# Designing a minibinder for a YdhG-like protein

A tyrosine sits on a loop of our target, a YdhG-like domain-containing protein from Microbacteriaceae, offering an aromatic ring to pack against and backbone groups for hydrogen bonds.

Target sequence: MAHEVSDYLETLTEPTRGRIAALYDEVRRLAPEATEGVSYGMPSLLYRGKGLFSVMSTKKHIGVYPHGNLGELATDVTEAGLGSTTGAIHLREGDMLPPELLARFVERRIAQIDEAR

Starting binder, 81 residues: SPSYFSEEEYREVIMALGDAGDEDKYESNKKELKLSGITKSQLKLVSKISDAEKKALRKSSKSNEEFFAALKKRLEEIAAQ

Modelled complex:
């Protein structure tokens, strides 16, 4: 059984561990068929073998990688007051990714993967 | 000298290439990006290349090395504008 996300969480301390675990827990609820694995060198949840969702702690922030680039949802990330790059959302101390926005990214990524099949 | 990019920076660049980044070949693409000579300032211009053009560059390249050389040339053209 793959356990890359679970193993990664064990390496973290609080409060970072809890913040990252909560994001993965919500994605598992939205996509119960997702499996643990590796994508782009990161512990990740995979959907049909493709990267669905990855979160890692860095020195400056928590990096959230919804995959498939932010695209048209990048504006929603900015309006939520969050930093971002083309493919990543940056959560600093005190930042929160709104649950409804997370759901939109997950649903979008599933559609991207299903359409590419 | 050694690379000035963090592992996170390389990852974000490869992911920003979208489909042209080829998720299944991440470690190979990261290696070739490191060898390409593309600078940090040039990488900031990757978002100015459309997804369609990125895919076309990948399709016309016979190797990862060729792809990153073509990408570098395109970024140099954009920087000169």
């Amino acid at each position: 059984m793959a356990h890359e996300v679970s193993d990664y969480l064990e390496t973290l301390t609080e409060p970072t561990r809890g913040r990252i675990a909560a994001l993965y827990d919500e994605v598992r609820r939205l996509a119960p068929e997702a499996t643990e694995g590796v994508s782009y060198g990161m512990p990740s949840l995979l959907y049909r073998g493709k990267g669905l969702f990855s979160v890692m702690s860095t020195k400056k922030h928590i990096g959230v990688y919804p995959h498939g680039n932010l695209g048209e949802l990048a504006t929603d990330v900015t309006e939520a007051g969050l930093g971002s790059t083309t493919g990543a959302i940056h959560l600093r101390e005190g930042d929160m990714l709104p649950p409804e926005l997370l759901a939109r990214f997950v649903e979008r990524r599933i559609a991207q993967i299903d359409e590419a099949r | 000298s050694p690379s000035y990019f963090s592992e996170e920076e390389y990852r974000e660049v490869i992911m920003a290439l979208g489909d042209a980044g080829d998720e299944d070949k991440y470690e190979s693409n990261k290696k070739e990006l490191k060898l390409s000579g593309i600078t940090k300032s040039q990488l900031k211009l990757v978002s100015k290349i459309s997804d369609a053009e990125k895919k076309a560059l990948r399709k016309s390249s016979k190797s990862n090395e060729e792809f990153f050389a073509a990408l570098k040339k395109r970024l140099e053209e954009i920087a000169a504008q």

That tyrosine is the target's Tyr40, and the binder meets it with its first helix, the following loop and its second helix. Every structure and outcome here comes from computer prediction, with nothing measured in a laboratory. Each mutant makes replacements in the best binder so far, called the reference.

## Around the target's Tyr40

Q: Binder Ala16 rests on target Thr86, and binder Tyr26 on target Tyr40 and Gly41. Binder Glu23 lies against target Tyr40, forms salt bridges with Lys50 and Arg109, and hydrogen-bonds to Ser39 and the Gly51 backbone. What does Ala16Val/Glu23Arg/Tyr26Ile do?

A: Predicted binding is far weaker, and no reliable complex emerges. Placing arginine beside positive target side chains is a likely cause, though the other replacements may contribute.

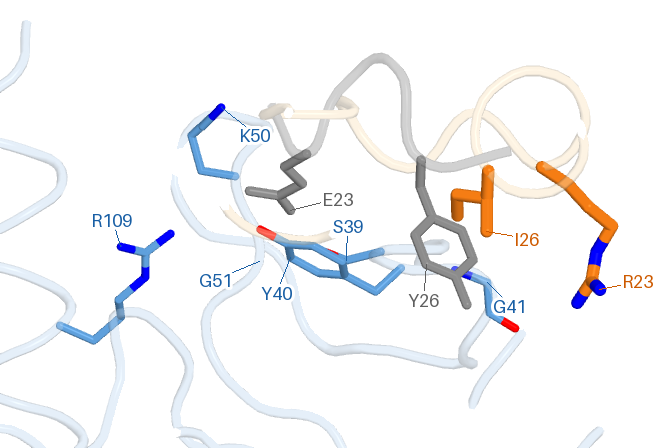
Glu23Arg and Tyr26Ile are overlaid on the reference pose near target Tyr40, Lys50 and Arg109, with old side chains gray, new ones orange and target residues blue. These views use one predicted model apiece and draw its polar contacts as dashes; the description keeps to bonds found in a majority of the models.

Q: Met15, in the binder's first helix, nestles among target Tyr40, Met42, Tyr65 and His67. How does Met15Thr fare?

A: This replacement alone makes predicted binding much weaker and the pose uncertain. Threonine branches close to the backbone, which may suit this helical position poorly.

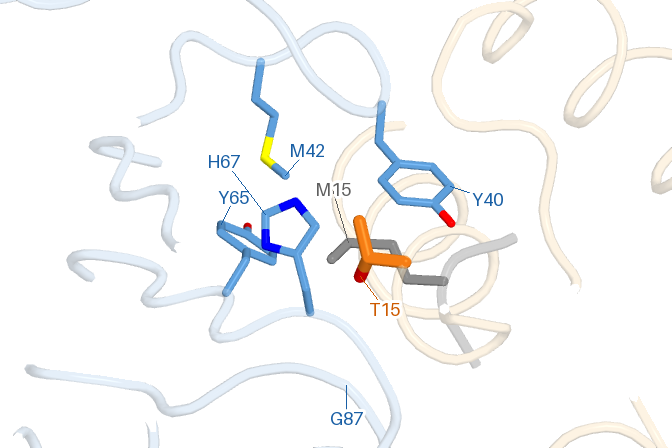
Met15Thr is shown among target Tyr40, Met42, Tyr65 and His67.

Q: What about Met15Tyr/Ala16Tyr, which changes that same methionine and the alanine touching target Thr86?

A: Again predicted binding is far weaker, with no dependable placement. The rigid rings may be too bulky for this face of the helix.

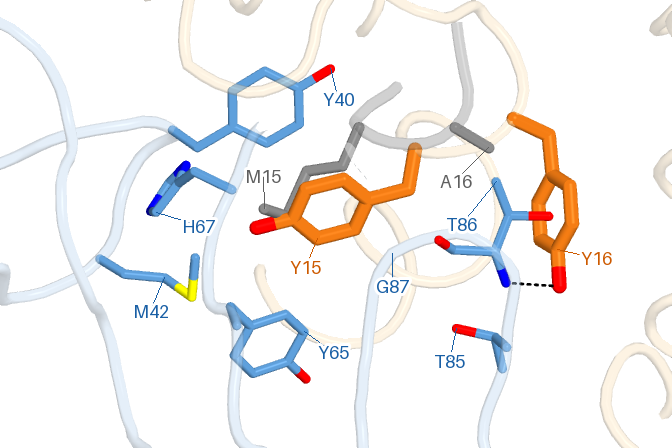
Met15Tyr/Ala16Tyr appears near target Tyr40, Tyr65, His67 and Thr86.

Q: Arg11, in the binder's first helix, touches target Met42 and hydrogen-bonds to the Tyr40 backbone. What follows from Arg11Gly/Glu23Arg, which also changes the glutamate paired with target Lys50 and Arg109?

A: The result is much weaker predicted binding and no trustworthy pose. Glycine could loosen the helix, and the new arginine could repel the target, but these effects cannot be separated.

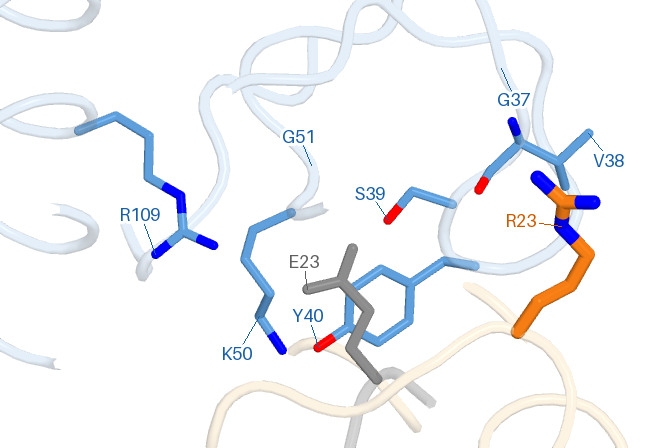
Glu23Arg is overlaid on the reference pose near target Ser39, Lys50 and Arg109.

Q: Glu27, in the binder's second helix, grazes target Gly41. What happens with Arg11Lys/Glu23Gly/Glu27Tyr, which also alters the arginine and glutamate beside target Tyr40?

A: Predicted binding becomes far weaker, leaving the new contacts uncertain. Lysine preserves the charge at position 11, so suspicion falls on losing the Glu23 side chain, without proof.

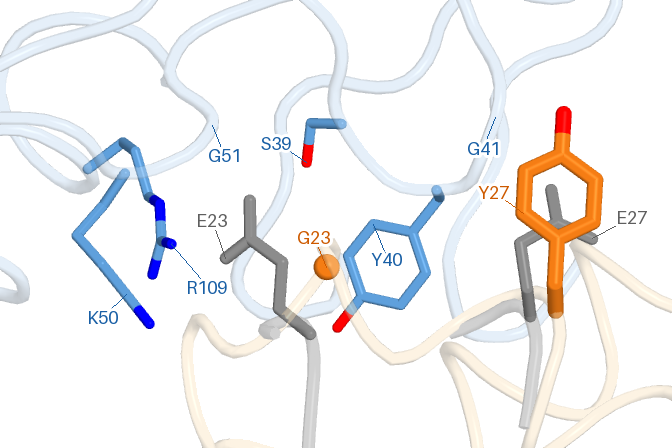
Glu23Gly and Glu27Tyr are overlaid on the reference pose near target Tyr40, Gly41 and Lys50.

## The rim and the binder's outer surface

Q: Ala56, in the binder's fourth helix, has no lasting contact with the target. Does Ala56Glu matter?

A: Predicted binding is essentially unchanged. The glutamate also finds no partner, which probably explains why. The starting design remains the reference.

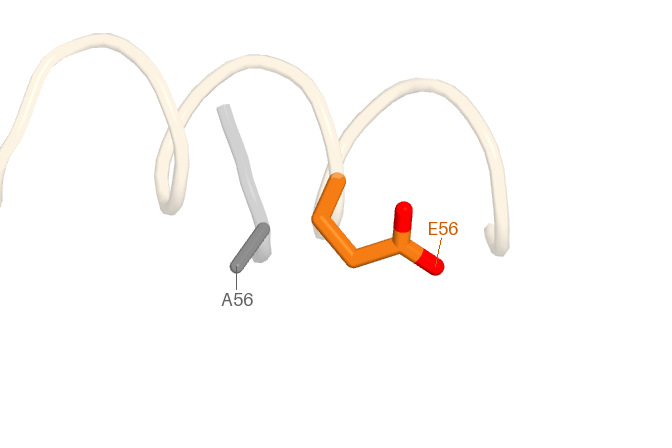
Ala56Glu is shown with no target residue close enough to draw.

Q: Asp24, in the binder's loop, forms a salt bridge with target Lys50. What is the effect of Asp24Asn?

A: Predicted binding is stronger, and this mutant becomes the reference. Asn24 merely brushes target Val38, but binder Glu23 gains a backbone-to-backbone hydrogen bond with target Tyr40. The neutral amide may let the loop settle into a position worth more than the salt bridge.

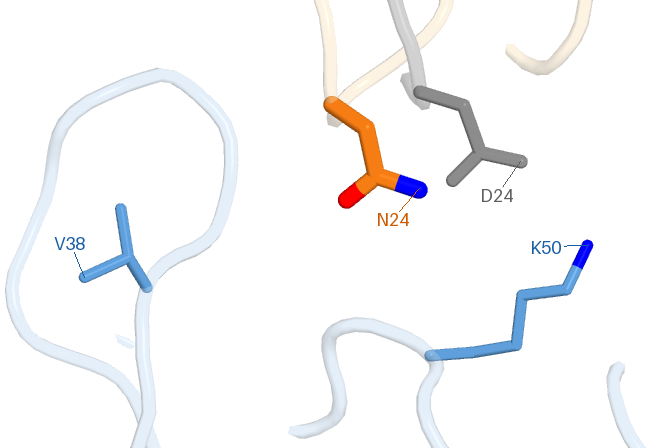
Asp24Asn appears beside target Val38 and Lys50.

Q: Ser28 and Leu43, in the binder's second and third helices, make no persistent target contact. What comes of Ser28Glu/Leu43Ala?

A: It gives stronger predicted binding, so both replacements join Asn24 in the reference. Neither new residue engages the target, and the contacts do not explain the gain.

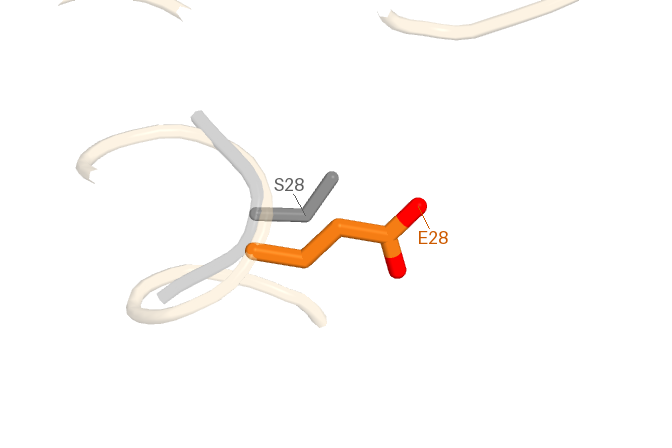
Ser28Glu is shown with no target residue within drawing distance.

## The first helix and its neighboring loop

Q: Binder Ala16 now lacks a consistent contact, while Asn24 skims target Val38. How does Ala16Asp/Asn24Asp compare?

A: Here predicted binding is weaker. Asp16 hydrogen-bonds to target Asn69, but binder Glu23 loses its backbone bond with target Tyr40. Undoing the earlier change at position 24 plausibly accounts for part of the loss.

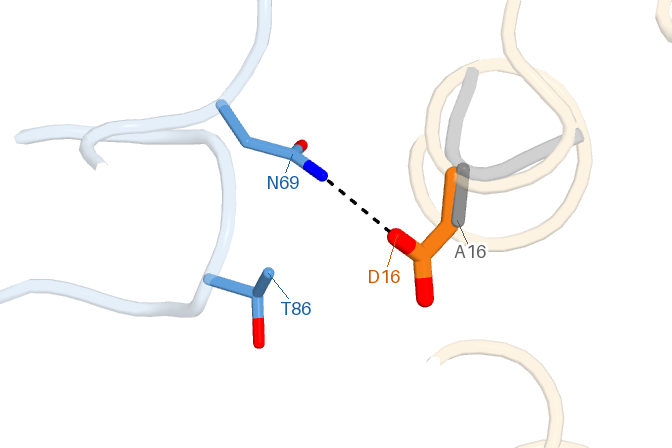
Ala16Asp appears with target Asn69 and Thr86.

Q: In the first helix, binder Glu8 hydrogen-bonds to target Tyr65 and His90, while binder Glu12 rests against and hydrogen-bonds to target Thr85. What does Glu8His/Glu12Pro bring?

A: Predicted binding is much weaker. Neither new residue holds a contact, the binder shifts, its Arg11 leaves target Tyr65, and its Asp19 loses a salt bridge to target Lys50. Proline may distort the helix, compounding the loss of the carboxylates.

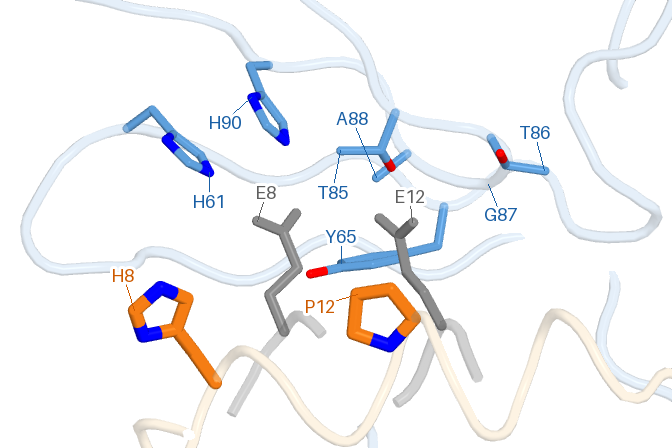
Glu8His/Glu12Pro is shown near target His61, Tyr65, Thr85 and His90.

Q: Glu12Asp/Asn64Lys shortens the acid on target Thr85 and changes a fifth-helix residue that has no regular target partner. What happens?

A: Far weaker predicted binding results, without a reliable pose. Shorter reach at position 12 or the added positive charge might matter, but the cause is unresolved.

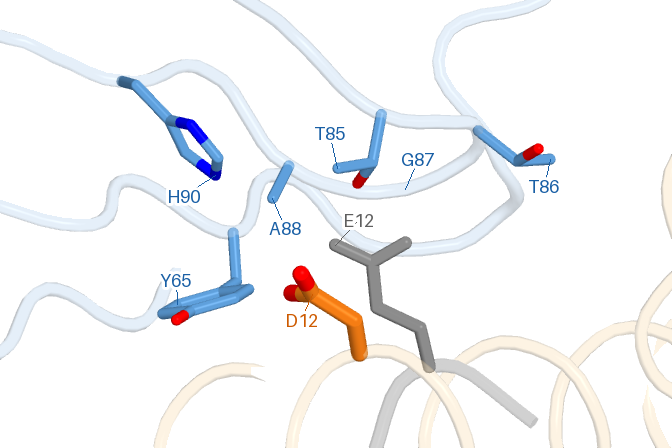
Glu12Asp appears near target Thr85, Ala88 and His90.

Q: Binder Met15 still lies among the target's rings and Met42, and binder Glu23 engages target Ser39, Tyr40, Lys50 and Gly51. How does Met15Arg/Glu23Trp do?

A: Its predicted binding is far weaker, and its placement is unclear. It probably puts a charge into a largely nonpolar patch and a bulky ring into a polar one; either could be costly.

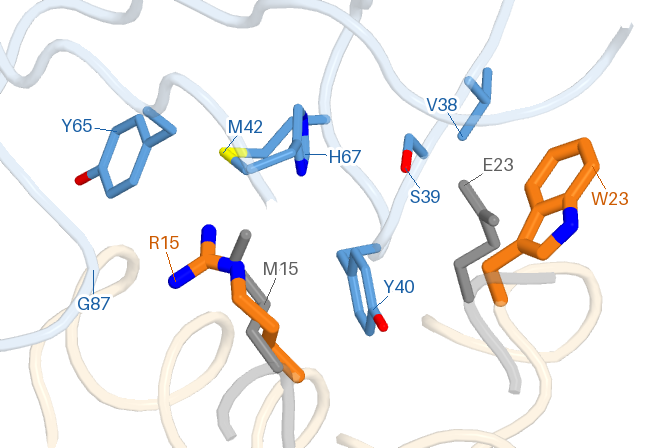
Met15Arg/Glu23Trp is shown with target Ser39, Tyr40, Met42 and Tyr65.

Q: What of Glu8Leu/Glu23Lys, replacing the acid bonded to target Tyr65 and His90 and the acid paired with target Lys50?

A: Predicted binding turns much weaker. Leu8 only grazes target Tyr65, and Lys23 has no stable partner, plausibly through charge repulsion. Binder Met15 leaves target Met42, and binder Asp19 loses its salt bridge. New contacts with target Tyr40, Asn69 and Thr86 apparently cannot compensate.

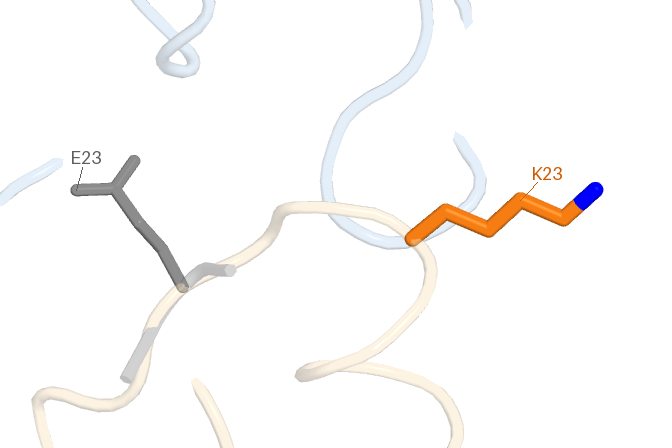
Glu23Lys is shown with the reference binder overlaid on the new pose and no target residue near enough to draw.

Q: Binder Glu8 reaches target Tyr65 and His90, Glu12 meets target Thr85, and Asn24 brushes target Val38. What if all become aspartate, in Glu8Asp/Glu12Asp/Asn24Asp?

A: Predicted binding is weaker. Asp12 keeps its hold on target Thr85, but Asp8 only skims target Thr58, His61 and Tyr65, and Asp24 has no lasting contact. Lost reach at position 8 and the reversal at 24 are the likelier causes.

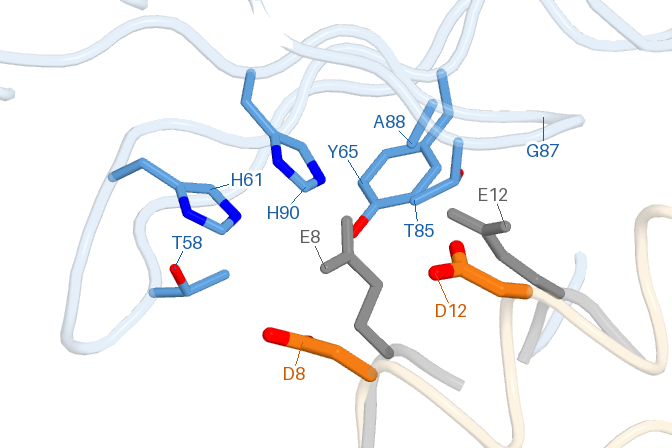
Glu8Asp and Glu12Asp appear near target Thr58, His61, Tyr65 and Thr85.

## Where the first helix ends

Q: Binder Ile14 leans on target Tyr40. What does Ile14Leu change?

A: It makes predicted binding weaker and is set aside. Leu14 still meets Tyr40, and binder Glu8 gains packing against target Tyr65, but binder Met15 loses target Met42. The different branching may nudge the helix and disturb its neighbor's fit.

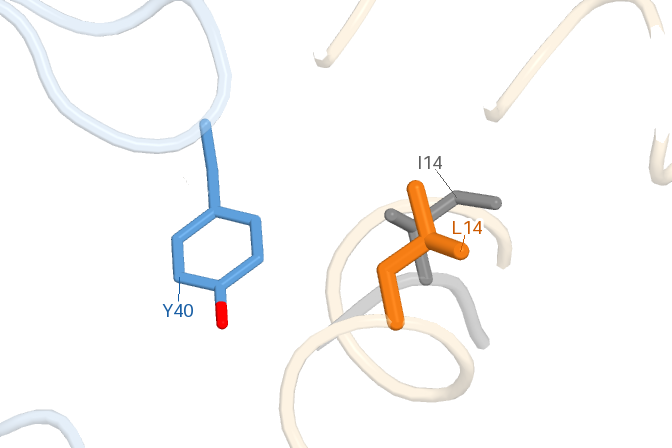
Ile14Leu is shown against target Tyr40.

Q: Ile14Leu/Met15Ser/Ser60Lys changes that isoleucine, the methionine touching target Tyr40, Met42, Tyr65 and His67, and a fourth-helix serine without steady contacts. What is the outcome?

A: Predicted binding is stronger, and all three replacements enter the reference. Leu14 and Ser15 both touch target Tyr40, Ser15 makes a backbone-to-backbone hydrogen bond with target Gly68, and Lys60 stays unengaged. Binder Glu8, Arg11 and Glu12 gain packing against target Thr58, Met56 and Ala88, respectively. Glu8 gives up its bond to target His90, and Arg11 loses target Tyr65 and the Tyr40 backbone.

Small, unbranched serine may let the helix reseat in a way threonine does not. Since Leu14 alone is unfavorable, its companions seem to matter, but neither is tested separately.

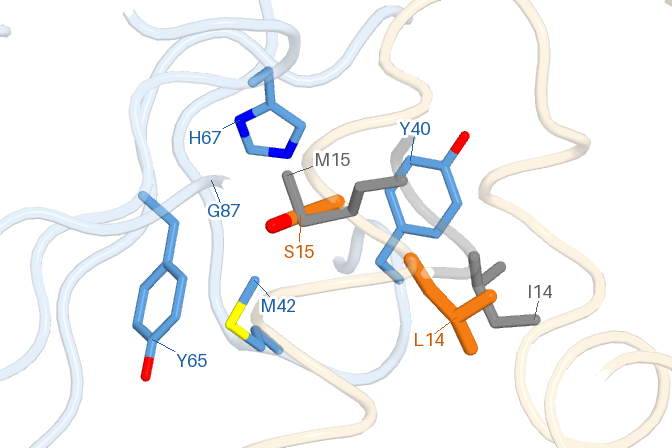
Ile14Leu and Met15Ser appear among target Tyr40, Met42, Tyr65 and His67.

Q: In the binder's loop, Gly18 hydrogen-bonds through its backbone to target Tyr40, which Asp22 lightly touches. The backbone of Lys44, in its third helix, bonds to target Thr86. How does Gly18Asn/Asp22Ile/Lys44Tyr fare?

A: Predicted binding is far weaker, with no convincing pose. The loop may need glycine's flexibility to turn around Tyr40, although any of the replacements could be responsible.

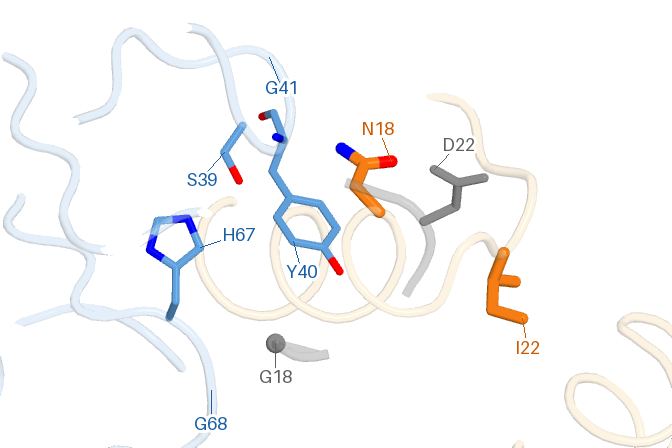
Gly18Asn and Asp22Ile are overlaid on the reference pose near target Tyr40, His67 and Gly68.

Q: In this reference, binder Ala16 rests on target Thr86, and binder Asn24 grazes target Val38. What does Ala16Ile/Asn24Thr do?

A: The mutant shows much weaker predicted binding and is not kept. The binder shifts: its backbone at Ser15 and Ile16 bonds to the target's Thr85–Gly87 stretch, while Thr24 has no regular partner. Binder Glu8 loses target His61, and binder Glu12 loses target Ala88 and His90. Isoleucine's bulk may displace the helix, though Thr24 could contribute.

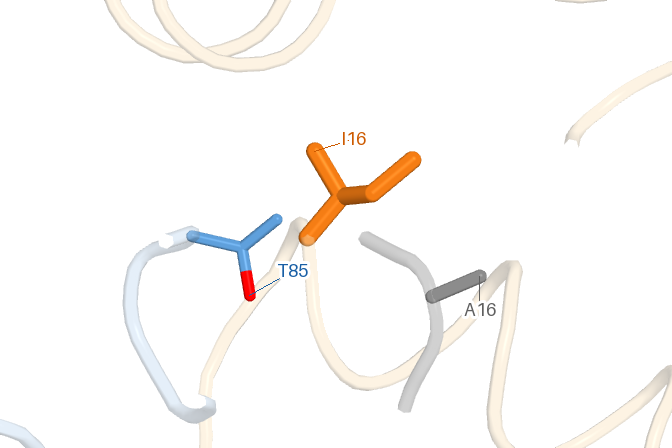
Ala16Ile appears near target Thr85, with the reference binder overlaid on the new pose.

## The whole interface

The best design carries Ile14Leu/Met15Ser/Asp24Asn/Ser28Glu/Leu43Ala/Ser60Lys. Its predicted binding is far stronger than the starting binder's, and its interface is modelled with confidence.

Final sequence: SPSYFSEEEYREVLSALGDAGDENKYEENKKELKLSGITKSQAKLVSKISDAEKKALRKKSKSNEEFFAALKKRLEEIAAQ

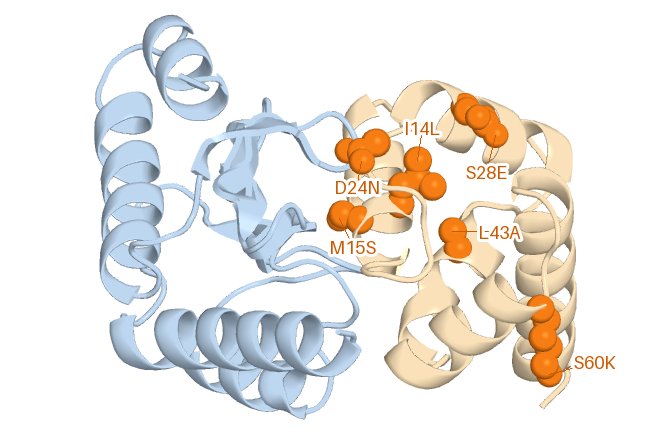
The final complex shows the target in pale blue, the binder in pale orange and side chains that differ from the start as orange spheres.

The predictions favor a binder that surrounds target Tyr40, here with packing from Leu14, Ser15, Glu23 and Tyr26 and backbone hydrogen bonds from Gly18 and Gly21. They favor glutamate at binder position 23, bonding to target Ser39 and Gly51, with neutral asparagine next door. Long acids at positions 8 and 12 reach target His61 and His90, while binder Arg11 lies against target Met42 and Met56.

Small alanine suits position 16, against target Thr86. Position 15 accepts flexible methionine or, alongside Leu14 and Lys60, serine. Farther out, binder Asp19 pairs with target Arg109, and binder Ser47, Ile49, Asp51 and Lys54 hydrogen-bond to target Asn69.

The predictions disfavor replacing Glu23, threonine or bulky tyrosine and arginine at 15, larger residues at 16, aspartate at 24, and glycine or proline within the first helix. Most of these warnings come from combined replacements, so they are firmer for the combinations than for any single residue.